Client: The target is the restriction endonuclease domain-containing protein from unclassified bacteria. The binder covers a surface made of arginine-bearing loops, a short greasy stretch and one face of a helix. The target chain reads: MRLVRAARSQYAASGYTRIFADLPGERPPRSLHLPGFSPSRPDLTGRDPANRLLVVEVETCDTLDLEETARQWQLFRAYADNCGGEFHLVVPEECRDRATEILDRLSLRVDRLLSFPLAEA
The 69-residue minibinder that serves as the first parent reads: MFYAQVFEELGDRADDLAEEGGFSYDAEIQDEFITEVIEKNPDFDPSKYSASDIALAAYDLFRAYVESQ

The two are predicted to dock like this:
Amino acid sequence: MRLVRAARSQYAASGYTRIFADLPGERPPRSLHLPGFSPSRPDLTGRDPANRLLVVEVETCDTLDLEETARQWQLFRAYADNCGGEFHLVVPEECRDRATEILDRLSLRVDRLLSFPLAEA
Amino acid sequence: MFYAQVFEELGDRADDLAEEGGFSYDAEIQDEFITEVIEKNPDFDPSKYSASDIALAAYDLFRAYVESQ
């Protein structure tokens, strides 16, 4: 939750628009569907100044190694490629290196990897 | 191909309608309507149709669905 809010604030400050985030009292992003993949809802979506779709997934250190997480990343990567958008991954700074290792193992590229401190907020 | 572009354009229109009408819907219904538009067009040729063409046709199905509720 706090990482989603931090990412939302940073994207809004960077000129992204039409931001939907999976936060209490807000409208979450749509579940994304693509033939050949199980659908899933990203934590945040938006549009860059060129109106390209941004898909963002936010993880905790505990979720990085889950099989379902890998499936979500593969869907979001493929969806972004299919529509000419971007896929960004947001993780706690404490496990950024682990996230990089997993991406390398999956041969999966993100357009941006963001990290934030886990502490308080 | 351009499926995600269709899905996004349909979703934007469907979300606007849902907000105006005060209802929610499952995104799976978008997938069903897009599929129906594509399958009902036996001469479908992606080079001859834009993502917007397909999204608007699927949106017509979505509006009819909403009105039937």
What holds the two together?

Consultant: Mostly the binder's helix 1. Its acidic residues E8, D12, D15 and E19 face the target's R18, R27, R30 and R47. Y3 and F7 cover the greasy stretch L32 to P35, while A4 and Q5 lie along the target helix at Y79, N82 and C83. Helix 2 adds E28 and D31 against H33. Every structure and every verdict on binding here is computed; nothing has been measured.

Client: Take the mutant E28→Y. In the parent, E28 sits on helix 2 and rests against the target's H33.

Consultant: It is much less likely to bind, by the model, so the parent stays. The prediction settles on no reliable placement, so Y28 has no contacts to read. Losing a negative charge beside a basic surface is one possible reason.

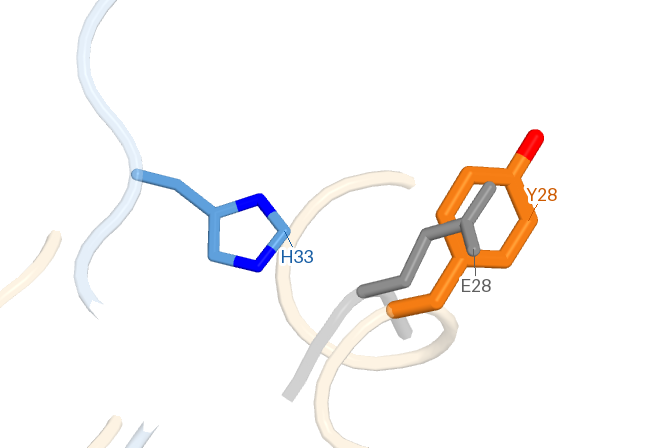
Close-up of E28→Y beside the target's H33, with the variant laid onto the parent's pose; the old side chain is gray, the new one orange and the target blue. Dashes in these pictures mark polar contacts in a single prediction; the text goes by what most predictions agree on, which may be fewer bonds.

Client: Next is F2→S, in the loop before helix 1. F2 only brushes the target's N82.

Consultant: This mutant ranks worse, though not drastically, and the parent is kept. S2 actually gains at N82, with hydrogen bonds to its backbone and side chain as well as direct packing. Elsewhere, D15 no longer lies against R27, and E28 loses H33, while D31 picks up S31. The small polar side chain probably gives up greasy surface, but the contacts alone don't settle why the ranking falls.

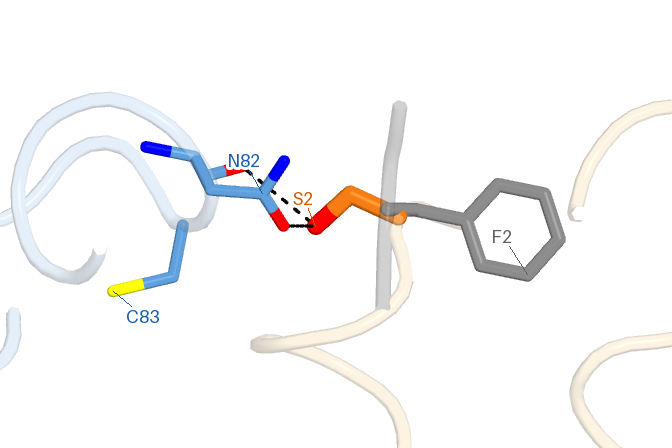
Close-up of F2→S near the target's N82 and C83.

Client: Now F2→S/E28→Y, which joins those two substitutions on the same parent. F2 grazes N82, and E28 leans on H33.

Consultant: Computed binding goes down, and the parent remains in place. S2 again bonds to N82, but Y28 finds no lasting partner on the target. The whole pose shifts, F7 loses Y79, and D15 loses its packing against R27. A plausible reading is that a polar gain at N82 cannot make up for weaker aromatic contact at Y79.

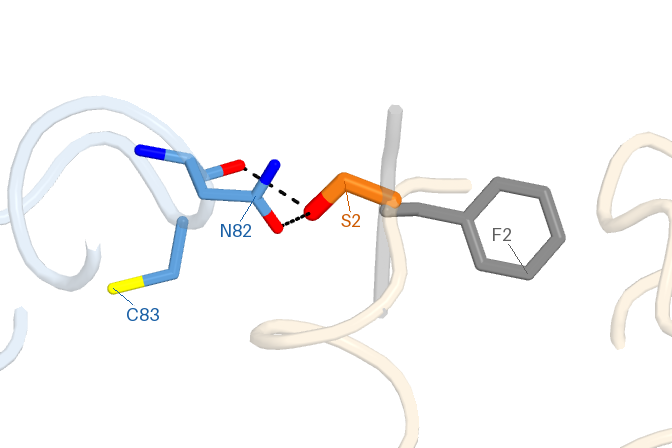
Close-up of the F2→S substitution in the double mutant, near the target's N82 and C83.

Client: Consider Q5→N/E28→S. Q5, on helix 1, sits against C83, and E28 touches H33.

Consultant: The pair is predicted to be strongly deleterious, so neither substitution is carried forward. No dependable pose emerges. Both new side chains are shorter, which may leave gaps at C83 and H33, but the pair cannot show which change matters more.

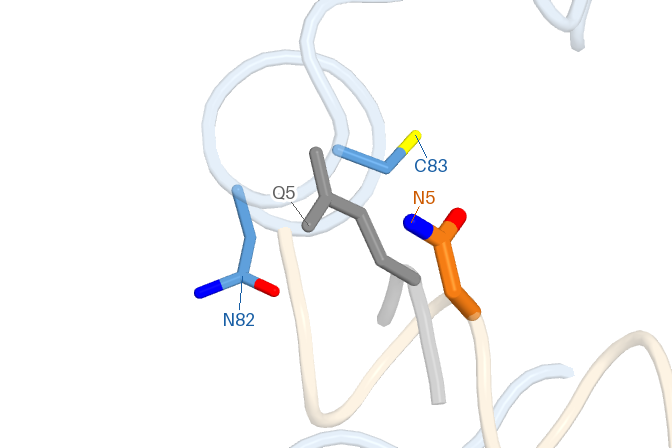
Close-up of Q5→N near the target's N82 and C83.

Client: What about F2→Y/D12→E? F2 barely meets N82, whereas D12, on helix 1, forms salt bridges with R18, R30 and R47.

Consultant: By the model, this mutant is far less likely to bind, and the parent holds. Its placement is too uncertain to list new contacts. Glutamate keeps the charge of aspartate but is longer, so it may not suit the same cluster of arginines. The tyrosine could equally be at fault.

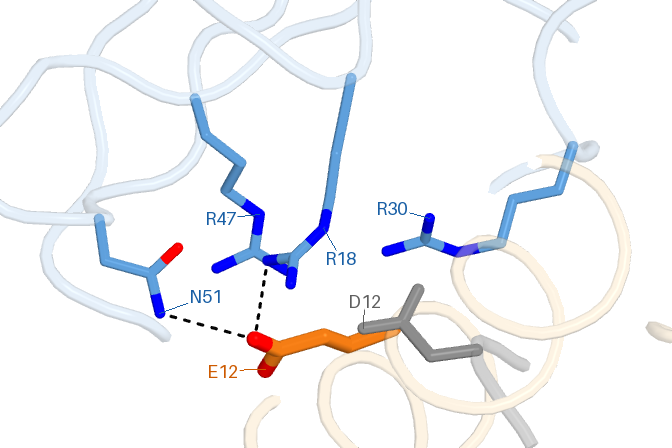
Close-up of D12→E with the target's R18, R30, R47 and N51.

Client: Then Y3→I/D15→F, both on helix 1. Y3 covers L34 and P35, and its backbone hydrogen-bonds to N82. D15 forms salt bridges with R27 and R30.

Consultant: The result is predicted to be very harmful, and the parent is unchanged. The model finds no trustworthy arrangement for either new residue. Phenylalanine cannot offer the negative charge that D15 gives two arginines, which is a likely part of the loss. The share owed to isoleucine stays unknown.

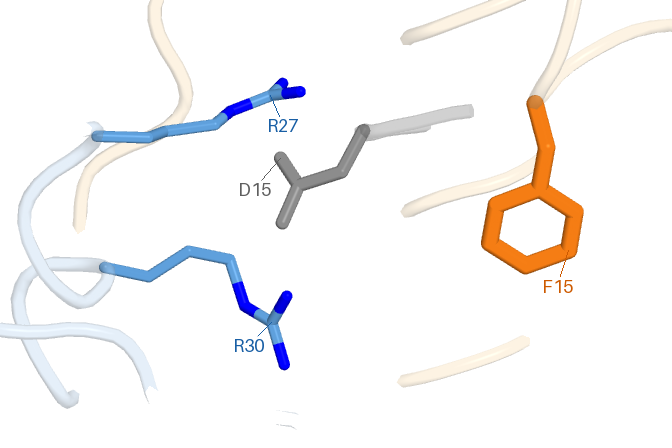
Close-up of D15→F with the target's R27 and R30, the variant laid onto the parent's pose.

Client: I54→V is a different case. I54 is on helix 3 and has no lasting contact with the target.

Consultant: Even so, the mutant ranks much worse, and I54 stays in the parent. The predicted docking is lost. The contacts don't explain this, since the residue doesn't touch the target. Valine is slightly smaller, so a change in the binder's own packing is possible, but that is a guess.

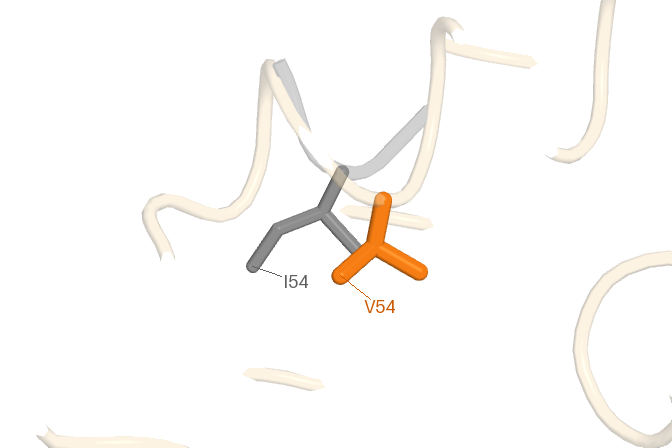
Close-up of I54→V, where no target residue is close enough to be drawn.

Client: Back on helix 1, how does Q5→E do? Q5 lies against C83.

Consultant: Computed binding goes down sharply, so the parent keeps its glutamine. No pose is firm enough to show what E5 would touch. The two side chains are nearly the same size, so the added negative charge is the likely problem: C83 offers it no opposite charge.

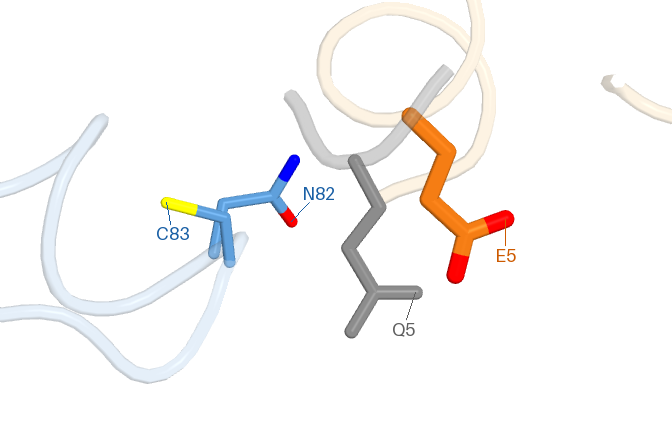
Close-up of Q5→E near the target's N82 and C83.

Client: The mutant F2→N/F7→K changes two aromatic residues. F2 just reaches N82, and F7, on helix 1, rests on L32, H33 and Y79.

Consultant: It is predicted to be severely deleterious, and the parent is retained. The model cannot place the interface with any confidence. Lysine brings a positive charge to a greasy and aromatic patch on an already basic surface, which probably hurts. F2→N changes too, so the blame can't be assigned cleanly.

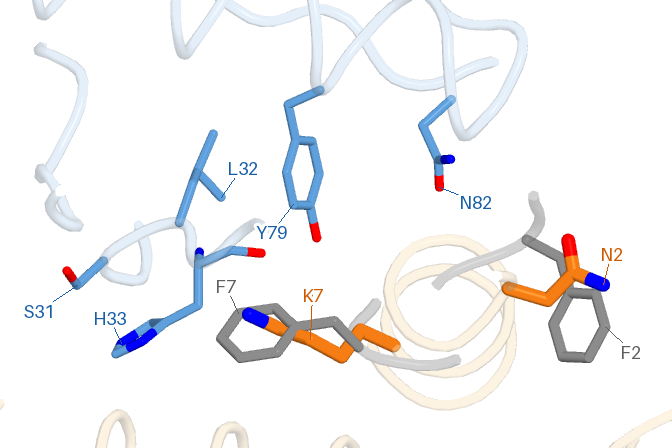
Close-up of F2→N/F7→K with the target's S31, L32, H33, Y79 and N82.

Client: E8→M removes a charge from helix 1. E8 forms salt bridges with R30 and R47, hydrogen-bonds to Y79, and also lies against L53 and Y79.

Consultant: This one is far less likely to bind, by the model, so E8 stays. The new pose is unreliable, and no contacts for M8 can be trusted. Methionine can fill space, but it cannot pair with two arginines, and that is the probable cost.

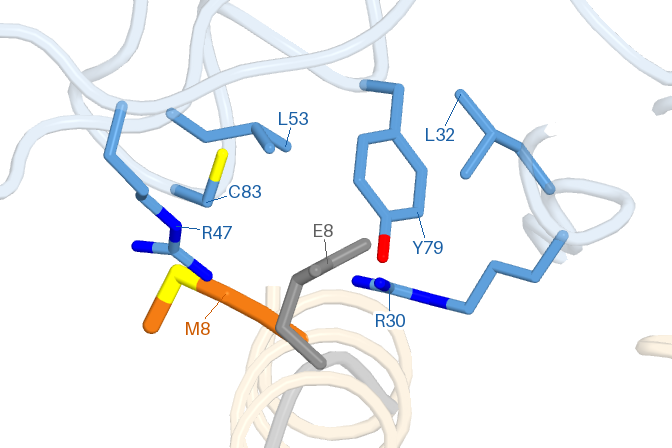
Close-up of E8→M with the target's R30, L32, R47, L53, Y79 and C83.

Client: In M1→H/D15→W, the first residue hydrogen-bonds to N82 through its backbone, and D15 forms salt bridges with R27 and R30.

Consultant: The double mutant ranks far below the parent, which is kept. Neither H1 nor W15 gets a settled position. Tryptophan is large and uncharged, so the likely loss is the charge pairing at R27 and R30. Histidine's part can't be separated out.

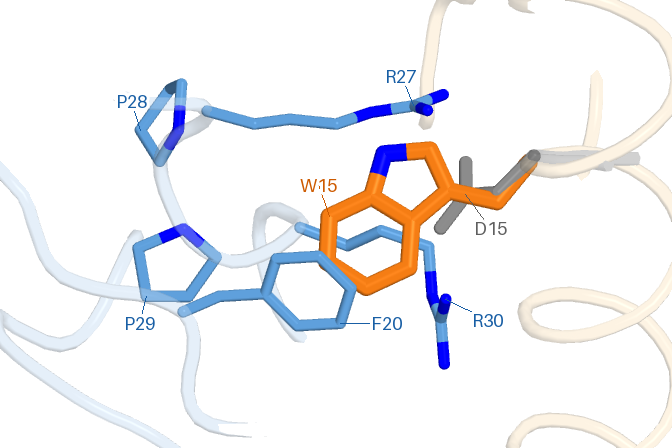
Close-up of D15→W with the target's F20, R27, P28, P29 and R30, the variant laid onto the parent's pose.

Client: The next mutant is D31→A/A64→E. D31, on helix 2, sits against H33. A64, on helix 3, has no steady contact with the target.

Consultant: It is predicted to be beneficial, and D31→A/A64→E becomes the new parent. A31 still rests against H33, and E64 still finds no lasting partner. The contacts therefore don't explain the gain, and the pair doesn't show which substitution brings it. They do suggest that H33 can be covered here without a charge.

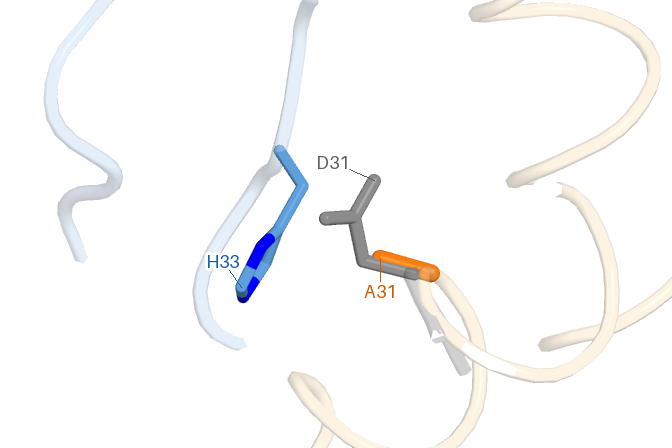
Close-up of D31→A beside the target's H33.

Client: On that new parent, Q30→Y changes another helix 2 residue. Q30 makes only slight contact with R30 of the target.

Consultant: The model rates this mutant more likely to bind, so Q30→Y joins the parent. Y30 now lies firmly against R30. Around it, F7 gains L32, the backbone of E8 gains a hydrogen bond to R30, and D16 gains a salt bridge with R27. An aromatic ring can sit well against arginine's charged end, which probably helps.

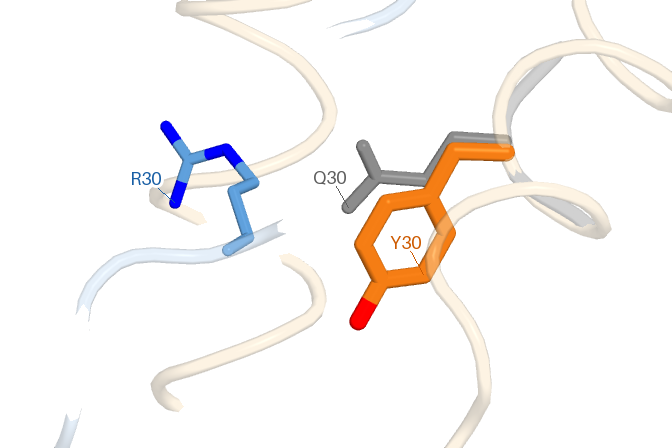
Close-up of Q30→Y beside the target's R30.

Client: Now E8→W/G11→A, on helix 1. E8 pairs with R30 and R47 and also meets L53 and Y79, while G11 hydrogen-bonds to R30 through its backbone.

Consultant: Predicted binding falls steeply, and the parent keeps both residues. No stable docking is found. Tryptophan has no negative charge for the two arginines, a likely reason for the drop. Whether the extra methyl group at position 11 also hurts can't be told from this pair.

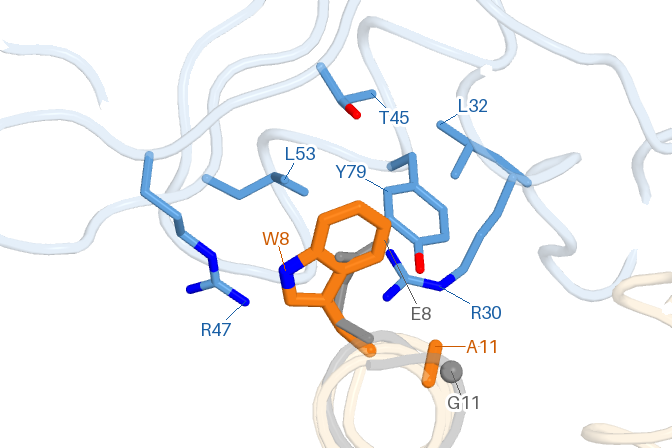
Close-up of E8→W/G11→A with the target's R30, L32, T45, R47, L53 and Y79.

Client: E8→D is a gentler change at the same place, since it keeps the negative charge. The contacts at stake are again R30, R47, L53 and Y79.

Consultant: The substitution is nevertheless predicted to be highly deleterious, so glutamate remains. The model offers no pose it can stand behind. Aspartate is shorter, and probably can't serve both arginines and the neighboring Y79 as glutamate does.

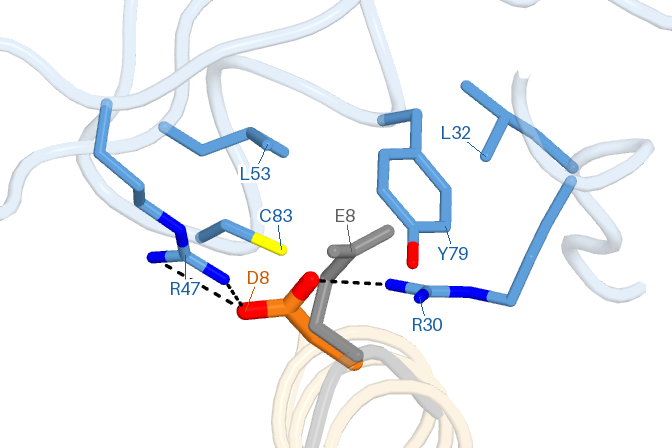
Close-up of E8→D with the target's R30, L32, R47, L53, Y79 and C83.

Client: E8→D/D16→N repeats that change and adds another. D16, also on helix 1, forms salt bridges with R18 and R27.

Consultant: This mutant ranks much worse than the parent, which doesn't change. Again the interface can't be placed reliably. Asparagine removes a charge that faced two arginines, but E8→D alone already gives a large drop, so this result says little about D16 itself.

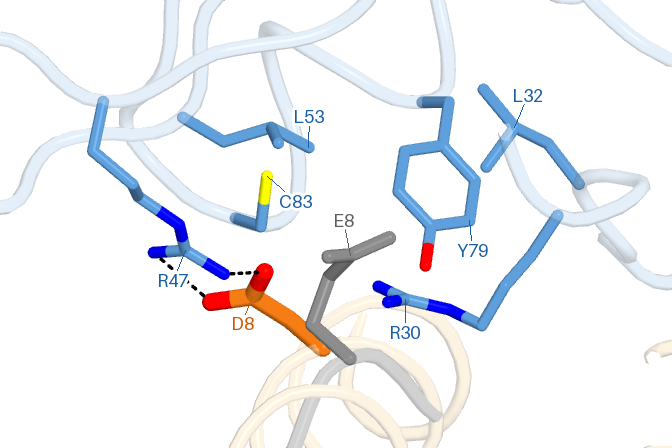
Close-up of the E8→D substitution in the double mutant, with the target's R30, L32, R47, L53, Y79 and C83.

Client: E19→K reverses a charge farther along helix 1. E19 rests against R27 and forms a salt bridge with it.

Consultant: It is predicted to be very harmful, and E19 is kept. K19 has no lasting contact with the target. The backbone of E8 loses its hydrogen bond to R30, and D16 loses its salt bridges with R18 and R27. Repulsion between lysine and R27, both positive, is the likely cause.

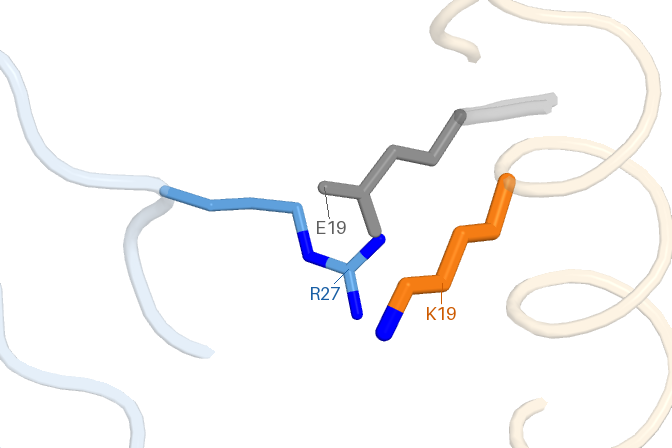
Close-up of E19→K beside the target's R27.

Client: Y3→A trims the aromatic residue near the start of helix 1. Y3 covers L34 and P35, with a backbone hydrogen bond to N82.

Consultant: By the model, the mutant is far less likely to bind, and the parent keeps Y3. The predicted position of the binder is no longer dependable. Alanine is too small to cover L34 and P35 as tyrosine does, which is the simplest explanation.

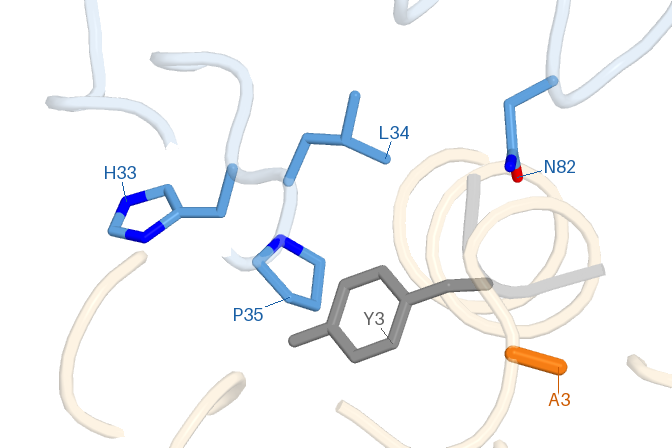
Close-up of Y3→A with the target's H33, L34, P35 and N82, the variant laid onto the parent's pose.

Client: And A4→V/E8→S? A4 fits against Y79, N82 and C83, with backbone hydrogen bonds to Y79 and N82. E8 holds R30 and R47.

Consultant: Computed binding drops heavily, so both substitutions are left out. No convincing pose remains. Serine is short and uncharged, and so cannot replace E8's salt bridges. Valine may also be too bulky for the close fit at position 4, but this pair can't confirm it.

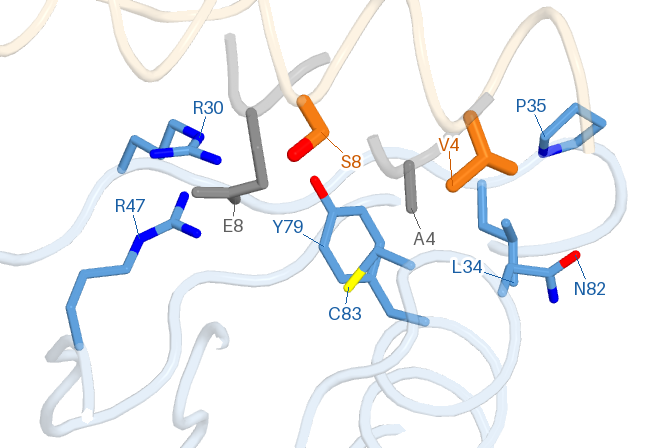
Close-up of A4→V/E8→S with the target's R30, L34, P35, R47, Y79, N82 and C83.

Client: Which design stands as the overall best?

Consultant: The parent carrying Q30→Y/D31→A/A64→E. It is predicted to be much more likely to bind than the starting design, though real binding remains unknown. Its sequence reads: MFYAQVFEELGDRADDLAEEGGFSYDAEIYAEFITEVIEKNPDFDPSKYSASDIALAAYDLFREYVESQ

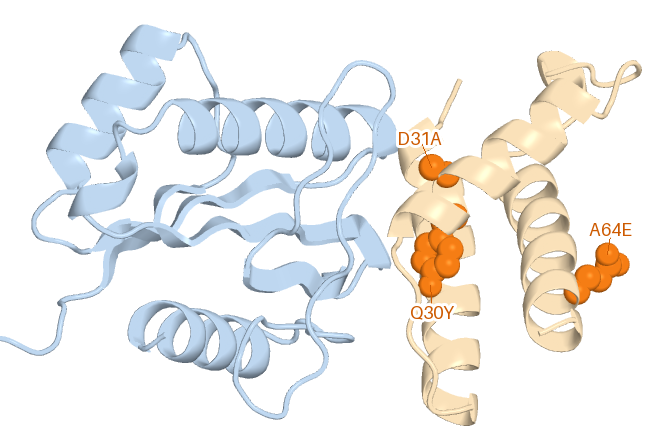
The whole final complex, with the target pale blue, the binder pale orange and the side chains that differ from the start shown as orange spheres.

Client: What does this target want from a binder?

Consultant: The predictions favor an acidic helix laid across the arginines. Position 8 has the clearest evidence: it wants glutamate, with both its charge and its length, because methionine and even aspartate fail on their own. Position 19 should stay negative opposite R27, since lysine there is strongly disfavored. D12, D15 and D16 also face arginines and are best left acidic, though their substitutions were only modelled alongside others.

The greasy stretch wants aromatic cover. Y3 suits L34 and P35, and alanine is a poor substitute. F7 seems to do the same for L32, H33 and Y79, with less certainty because F7→K came with F2→N. Against the target helix, the predictions favor a small A4 and a neutral Q5. The case against glutamate at position 5 is direct, while the cases against asparagine there and valine at position 4 rest on pairs.

On helix 2, tyrosine at position 30 is favored against R30. E28 is best kept beside H33, as tyrosine there is predicted to hurt. Alanine at position 31 is acceptable together with A64→E, but the credit can't be divided.

Two cautions remain. F2→S gains contacts at N82 and still ranks worse, so more contacts don't guarantee a better design. I54→V ranks far worse without touching the target, so residues away from the interface deserve care too.